Designing a minibinder against HypA

A phenylalanine juts from a helix of the hydrogenase maturation nickel metallochaperone HypA of Dethiobacter alkaliphilus, offering a broad aromatic face to a partner. Together with nearby leucines, it forms a greasy patch bordered by polar and acidic side chains. Here a 94-residue minibinder is edited against that patch. Nothing is measured at the bench: every structure and outcome comes from computational prediction.

The target sequence: MHELSLISEVIEQVSRDACERGIEKVNSVTLTIGSLSHVQPDSLQFCFDLAKQQTILHDAALEIIKKEGNQLEIVEYEGEQAHGEHSC

The starting binder: SPNFMSLADFAAAVGMSLEELMAKFKRLAEEYGNTEEEAAEVERELDEVERALEGNPELRQVFVLLKNYVKAEFRKKLEAKRRRRGERGRRRNQ

Co-folded model of the target and the binder:
């Protein structure tokens, strides 16, 4: 079970997209996980809390939604844009 | 890159279950770091563990994430305490 690598990739993808859009701080991330997957929500949440440190997601809350199927998908994220300038 | 060993494998390598590992670090973050001196001491101990893992990059990589989690929780707790003390101090002085 590689929740740490899965969530680290989620954080990397969100960070990359946020940077391209001028978002400097992420406040929430919403994921779906398949109801048939072996992914444990508590473990995934803990891994998020570890991996988000020292990223623009450091204060973000993770919402996990169970759906039918066996896939993990990023549904959305919400963040704050810099006023006037940003750096990635 | 996001190529970490699994947290369950890390736990097993250090002699505990995943549940025990998660509980240990959550408790560490909750029970310690109530003063600057205590936080600094725990952080030094965590730094020493990280250095001891120099020869095992896979374990060290995961341990750094655990260490950073604890440090971040300590900072949040200490900042919250400073705000509350500042508020109480203002009321007493008036």
């Amino acid at each position: 079970m590689h929740e740490l690598s899965l969530i680290s990739e989620v954080i990397e993808q969100v960070s990359r997209d946020a940077c391209e859009r001028g978002i400097e701080k992420v406040n929430s991330v919403t994921l779906t996980i398949g109801s048939l997957s072996h992914v444990q929500p508590d473990s995934l949440q803990f891994c998020f809390d570890l991996a988000k440190q020292q990223t623009i997601l450091h204060d973000a809350a993770l919402e996990i939604i169970k759906k039918e199927g066996n896939q993990l998908e990023i549904v959305e994220y919400e963040g704050e844009q810099a006023h006037g300038e940003h750096s990635c | 890159s996001p190529n970490f060993m699994s947290l369950a494998d890390f736990a097993a390598a250090v002699g505990m279950s995943l549940e025990e590992l998660m509980a240990k670090f959550k408790r560490l973050a909750e029970e310690y770091g109530n003063t600057e001196e205590e936080a600094a001491e725990v952080e030094r101990e965590l730094d020493e563990v990280e250095r001891a893992l120099e020869g095992n990059p896979e374990l060290r990589q995961v341990f750094v994430l655990l260490k950073n989690y604890v440090k971040a929780e300590f900072r949040k707790k200490l900042e919250a305490k400073r705000r509350r003390r500042g508020e109480r101090g203002r009321r007493r002085n008036q």

That phenylalanine is the target's F46. In the starting model it is surrounded by the binder's L7 from helix 1, M22 and K26 from helix 2, and L66 and Y69 from helix 4. The binder's F4, V62 and L65 gather around the target's L4, while binder N68 and A72 reach target Q54 and Q53. Each round edits the template, meaning the best design so far, and is judged against it.

1. What does E73K, a charge reversal on binder helix 4, do? It is predicted to improve binding. Neither the glutamate nor the lysine has a steady contact with the target, but the binder's K76, about a turn away, gains a salt bridge with target D59 and a hydrogen bond to the backbone of target H58. Possibly the glutamate holds K76 back, and replacing it frees that lysine to reach across. E73K joins the template.

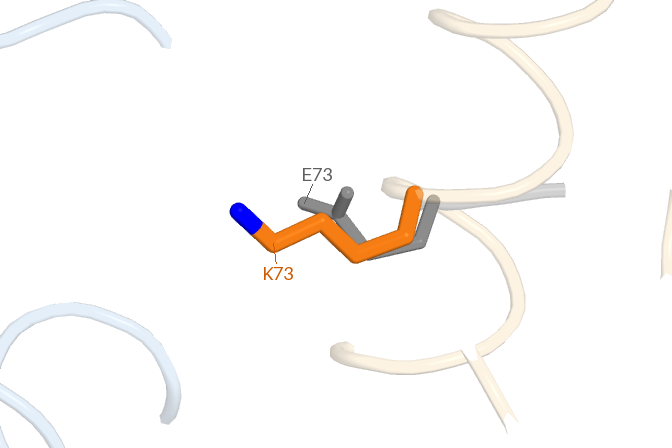
E73K is shown with the old side chain in gray and the new in orange; target residues, blue in these close-ups, are too distant to appear here. Each close-up shows one of several predicted models, with close polar atoms joined by dashes; the text counts only contacts that most of the models share.

2. Does L59M, earlier in the same helix, make a difference? Computed binding stays about level. Both side chains are hydrophobic, and neither engages the target steadily. A backbone hydrogen bond appears between binder F4 and target H2 without any clear benefit, and the template keeps its leucine.

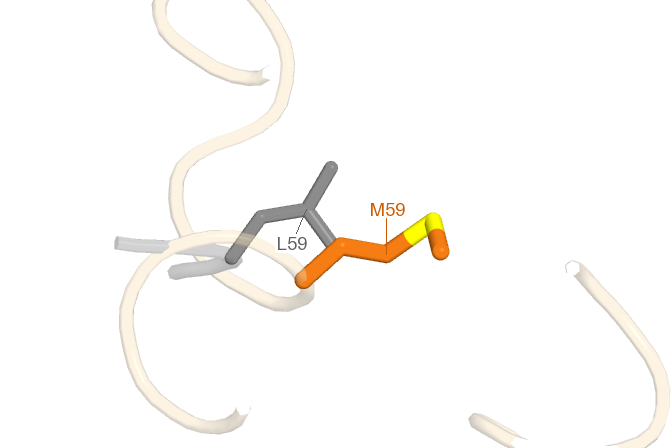
L59M is shown with no target residue near enough to draw.

3. How does L65Q on helix 4 fare? Predicted affinity decreases sharply. The leucine rests against target L4, whereas with glutamine the binder has no reliable placement on the target. A polar amide is probably a poor substitute where two hydrocarbon side chains meet, so L65 stays.

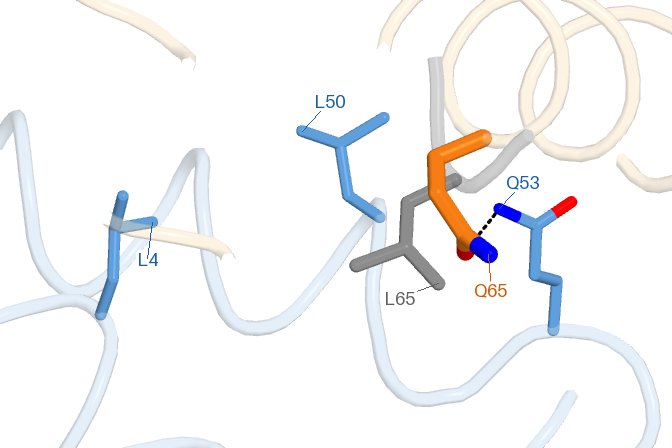
L65Q appears beside target L4, L50 and Q53.

4. What about N68E, one turn further along? The result is a large predicted loss, and the edit is dropped. Asparagine and glutamate both hydrogen-bond to target Q54, so the contacts do not explain it. The extra length may fit poorly, or a negative charge may be unwelcome on a target surface that already carries D49 and D59.

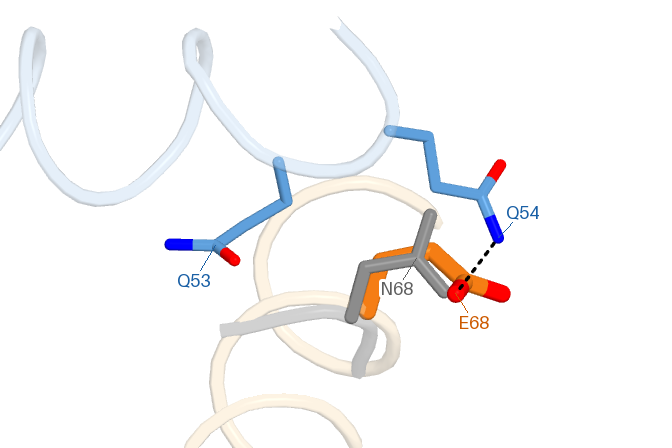
N68E is drawn with target Q53 and Q54.

5. What happens with F4W/L7V/L66M, spanning the opening loop and helices 1 and 4? The modelled interface deteriorates severely. In the template, binder F4 lies against target L4 and S8 and makes a backbone hydrogen bond to S5, while binder L7 and L66 cover target F46 and L50. The variant finds no convincing docking position and is discarded. All the replacements are hydrophobic, which suggests that shape matters too, though no single edit can be blamed.

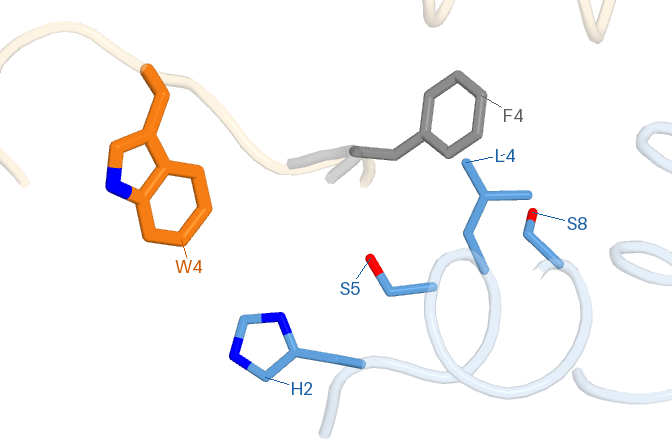
F4W is shown near target H2, L4, S5 and S8, with the variant overlaid on the template's pose.

6. Does R90G, in the binder's tail, change anything? Predicted affinity is essentially unchanged. Neither residue has a lasting contact with the target, which is probably why a long, charged side chain can go without consequence. The template retains R90.

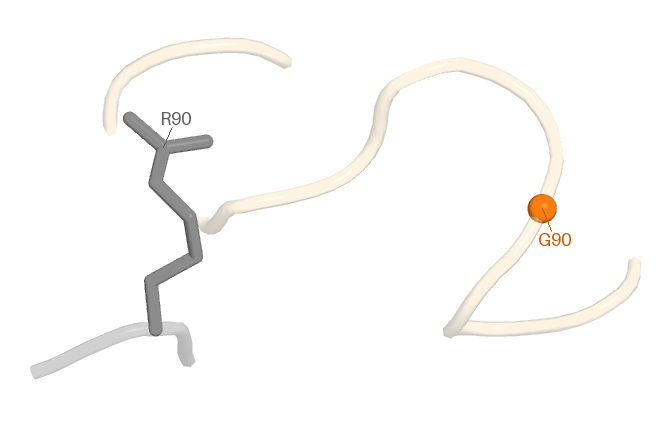
R90G is shown with the old binder overlaid on the new pose and no target residue in range.

7. What comes of A52L on helix 3? There is no clear predicted gain or loss. Leucine adds hydrophobic bulk, but like the alanine it finds no steady partner on the target. The edit is not adopted in this round.

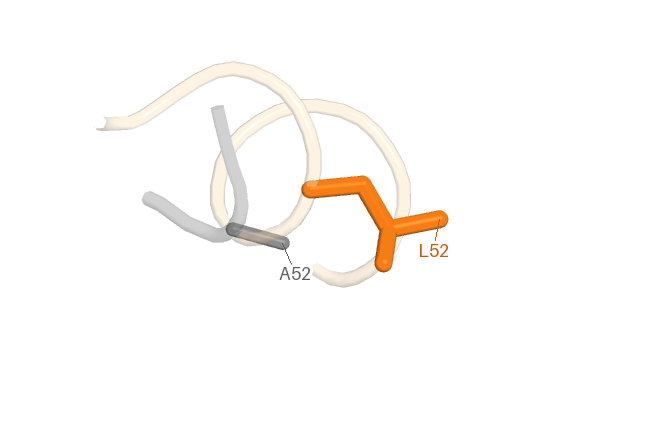
A52L is shown with the old binder superimposed on the new pose and no target residue nearby.

8. And the opposite exchange on helix 1, L7A? It is predicted to impair binding greatly. The leucine reaches target F46 and L50, and with alanine the model cannot settle on a bound arrangement. A lone methyl group probably leaves a gap over the greasy patch. L7 is retained.

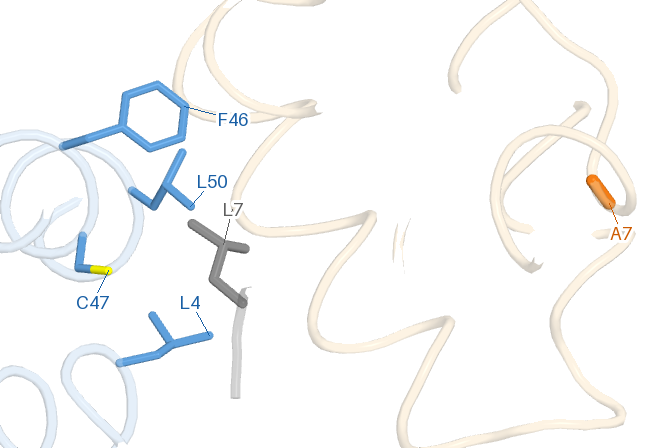
L7A appears with target L4, F46, C47 and L50, the variant overlaid on the template's pose.

9. How does the combination A52L/L59M/F63Y, on helices 3 and 4, turn out? Computed binding goes up, and all three edits enter the template. None of these positions touches the target steadily, before or after. The backbone hydrogen bond from binder F4 to target H2 returns, but it brings no gain in round 2, so the contacts leave the result unexplained. Since A52L and L59M are each neutral alone, the cause could be F63Y, which adds a hydroxyl to the ring, or the edits acting together.

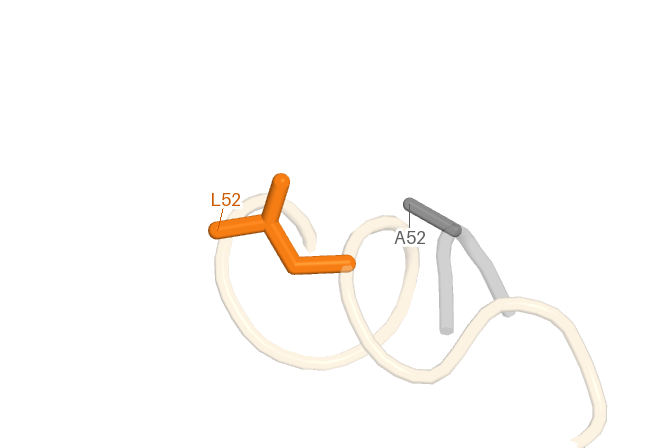
A52L is shown with the old binder laid over the new pose and no target residue close enough to include.

10. What does S1H/N3S/S6A do to the opening loop? It brings a large predicted loss and is set aside. The contacts here are only glancing: binder position 1 brushes target E9 and E12, and position 3 brushes target S5, both before and after. Position 6 keeps a faint contact with target M1 and loses the one with H2. Such small shifts hardly account for the outcome, although the original polar residues may help shape the loop that carries F4.

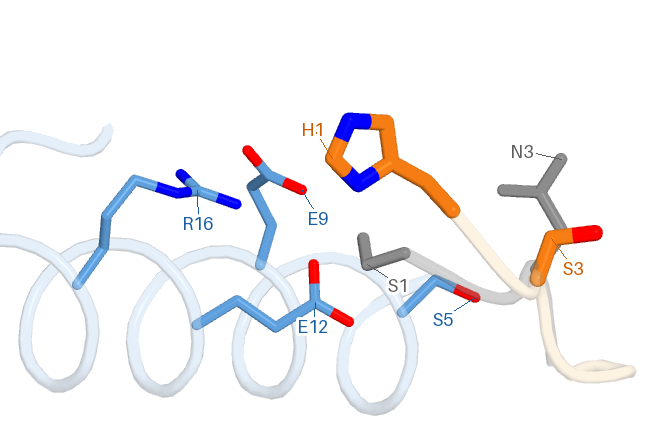
S1H and N3S are drawn with target S5, E9, E12 and R16.

11. Where does L18G, on helix 2, lead? Computed binding goes down. The leucine only grazes target S43, and glycine loses even that. Glycine also tends to destabilize helices, so the cost may lie in loosening the one that presents M22 and K26 to the target. L18 remains.

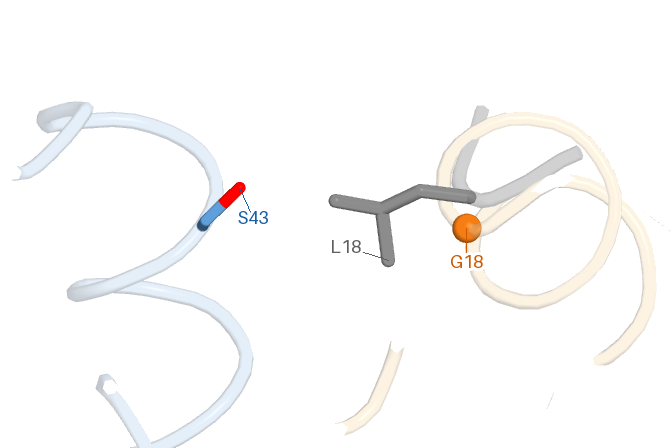
L18G appears next to target S43.

12. What is the effect of L18W/L66Q/N68Q, on helices 2 and 4? Predicted affinity decreases steeply, and the template stands. Beforehand, binder L18 skims target S43, L66 sits against target F46 and L50, and N68 hydrogen-bonds to target Q54. Afterwards, no dependable complex emerges. A polar glutamine on the greasy patch is a plausible cause, but the bulky tryptophan and the longer amide at 68 could also contribute.

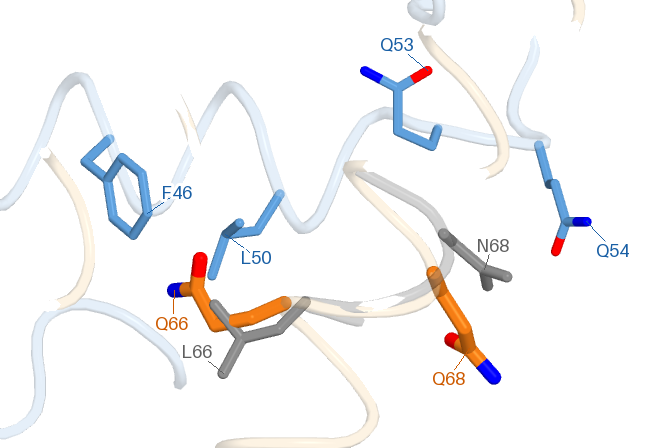
L66Q and N68Q are shown with target F46, L50, Q53 and Q54, the variant placed on the template's pose.

13. How does the binder respond to F4Y/L7V/F25R? The modelled interface deteriorates badly. In the template, binder F4 nestles against target L4 and S8 with backbone hydrogen bonds to H2 and S5, while L7 presses on target F46 and F25, from helix 2, just reaches it. The variant's position on the target is uncertain, and it is dropped. A new hydroxyl, a shorter side chain and a charge near the aromatic ring could each disturb the packing, and their effects cannot be separated.

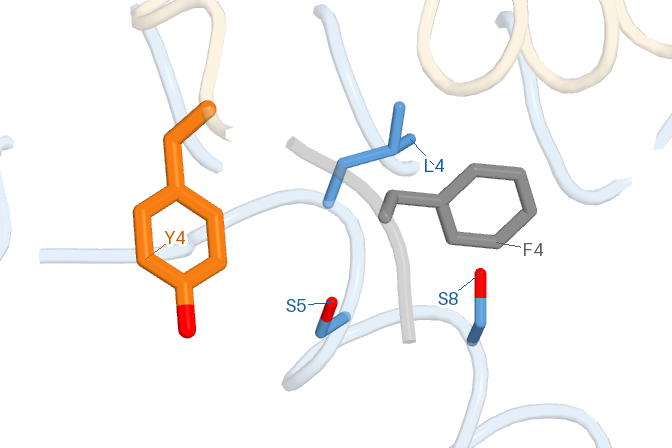
F4Y is drawn with target L4, S5 and S8, the variant superimposed on the template's pose.

14. What follows from Y69I on helix 4? Computed binding goes down a long way. The tyrosine spreads across target F46, D49 and L50, whereas the isoleucine variant cannot be placed with confidence. A long ring with a polar tip seems suited to this border between greasy and charged surface, which a compact, branched side chain may fail to span. Y69 stays.

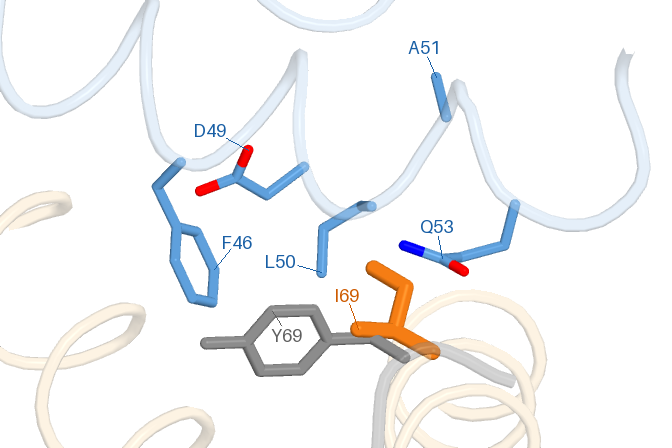
Y69I appears with target F46, D49, L50, A51 and Q53, the variant overlaid on the template's pose.

15. What if L66F puts an aromatic ring in the middle of helix 4? This is predicted to impair binding severely. Leucine fits against target F46 and L50, but phenylalanine yields no trustworthy binding mode. Aromatic rings often pair well, yet this space probably calls for leucine's size and shape as well as its hydrophobicity. The edit is rejected.

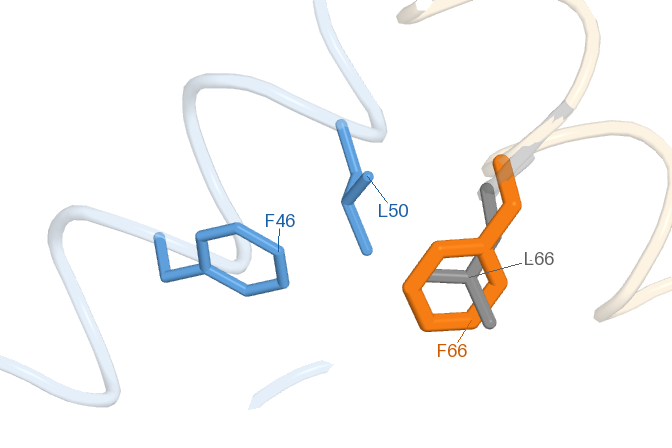
L66F is shown beside target F46 and L50.

16. How does F4V/L7Y/L66I compare with the template? It gives a large predicted loss and is not kept. The template sets binder F4 against target L4 and S8, L7 against F46, and L66 against F46 and L50, while the variant has no well-defined place to sit. The edits remove one ring, add another and move a branch point. Their shares are unknown, but the result again points to a close steric fit.

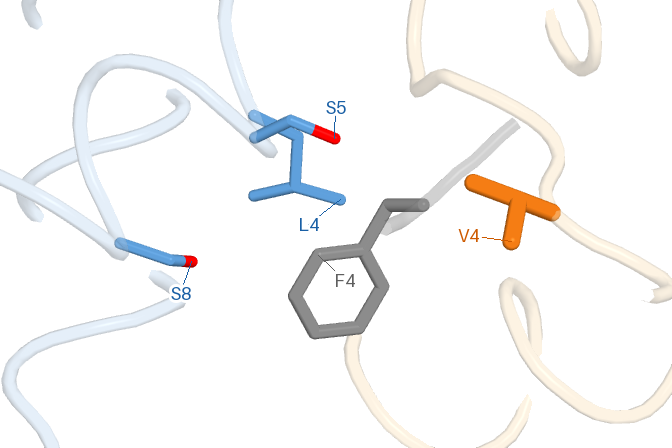
F4V is drawn near target L4, S5 and S8, with the variant laid over the template's pose.

17. Does Q61R, adding a positive charge to helix 4, matter? Predicted affinity decreases, so Q61 stays. Neither residue holds a steady contact with the target, and the interface offers no explanation. Added positive charge is evidently no general recipe, despite the target's acidic residues.

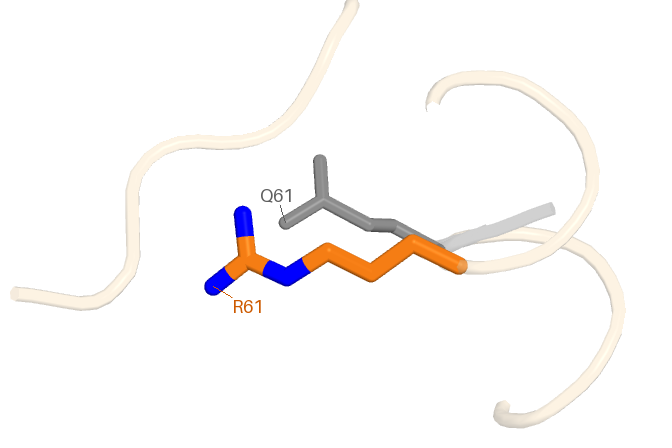
Q61R is shown with no target residue within drawing range.

18. What does L66S, a small polar residue on helix 4, bring? Computed binding drops steeply. In place of leucine's contacts with target F46 and L50, there is no reliably modelled complex. Serine probably leaves that surface poorly covered, and alongside L66F this suggests little tolerance for either a smaller or a larger residue. The template keeps L66.

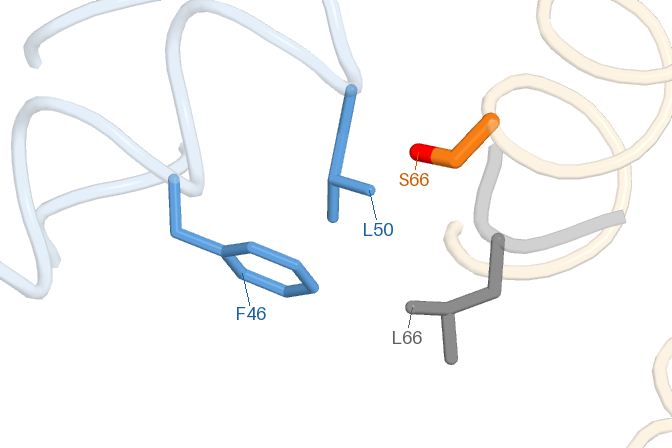
L66S appears with target F46 and L50, the variant placed on the template's pose.

19. What happens when N68L/Y69L/K76Y reworks helix 4? The modelled interface deteriorates greatly, and the edits are discarded. In the template, binder N68 hydrogen-bonds to target Q54, Y69 covers target F46, D49 and L50, and K76 engages target H58 and D59. The variant has no credible docked position. Leucine lacks both the amide and the ring, and tyrosine cannot form lysine's salt bridge, so any of the edits might contribute.

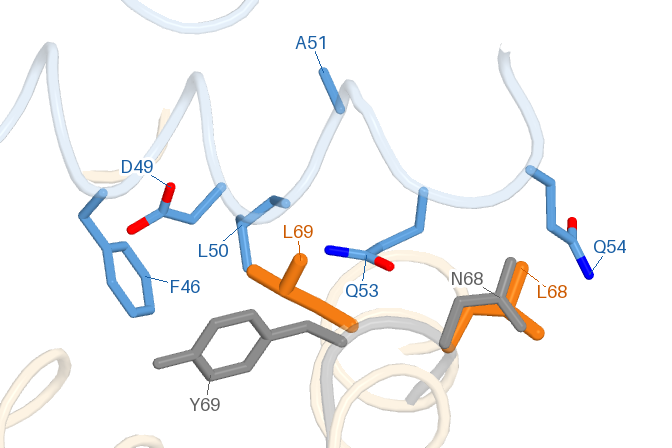
Y69L and N68L are shown with target F46, D49, L50, A51, Q53 and Q54, the variant overlaid on the template's pose.

The best design is the one from round 9, carrying A52L/L59M/F63Y/E73K. It shows a large predicted gain over the start and a confidently modelled interface, although none of its edited residues contacts the target steadily.

Its sequence: SPNFMSLADFAAAVGMSLEELMAKFKRLAEEYGNTEEEAAEVERELDEVERLLEGNPEMRQVYVLLKNYVKAKFRKKLEAKRRRRGERGRRRNQ

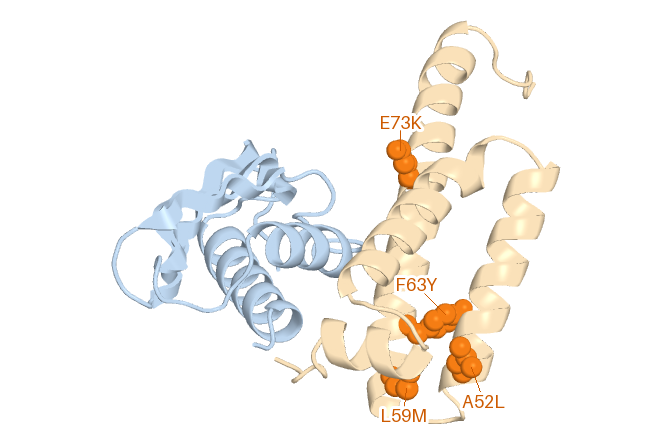
The final complex shows the target in pale blue and the binder in pale orange, with side chains that differ from the start as orange spheres.

For this target, the predictions favor a closely fitted hydrophobic cover. Around target F46 and L50, that means leucines at binder positions 7 and 66 and tyrosine at 69, and against target L4 it means leucine at 65. Single edits support each of these choices. The binder's F4 also looks important, though it is only ever changed alongside other residues, and its M22, K26, V62 and A72 make contacts that go untested.

At the polar rim, the predictions favor a short, neutral amide at binder position 68 facing target Q54, and a lysine at 76 reaching target H58 and D59, with lysine rather than glutamate nearby at 73. They argue against glycine at 18, arginine at 61 and wholesale changes to the opening loop. Above all, they favor refining the positions around the interface, and disfavor shrinking, enlarging or adding polarity to the side chains that cover the target's L4, F46 and L50.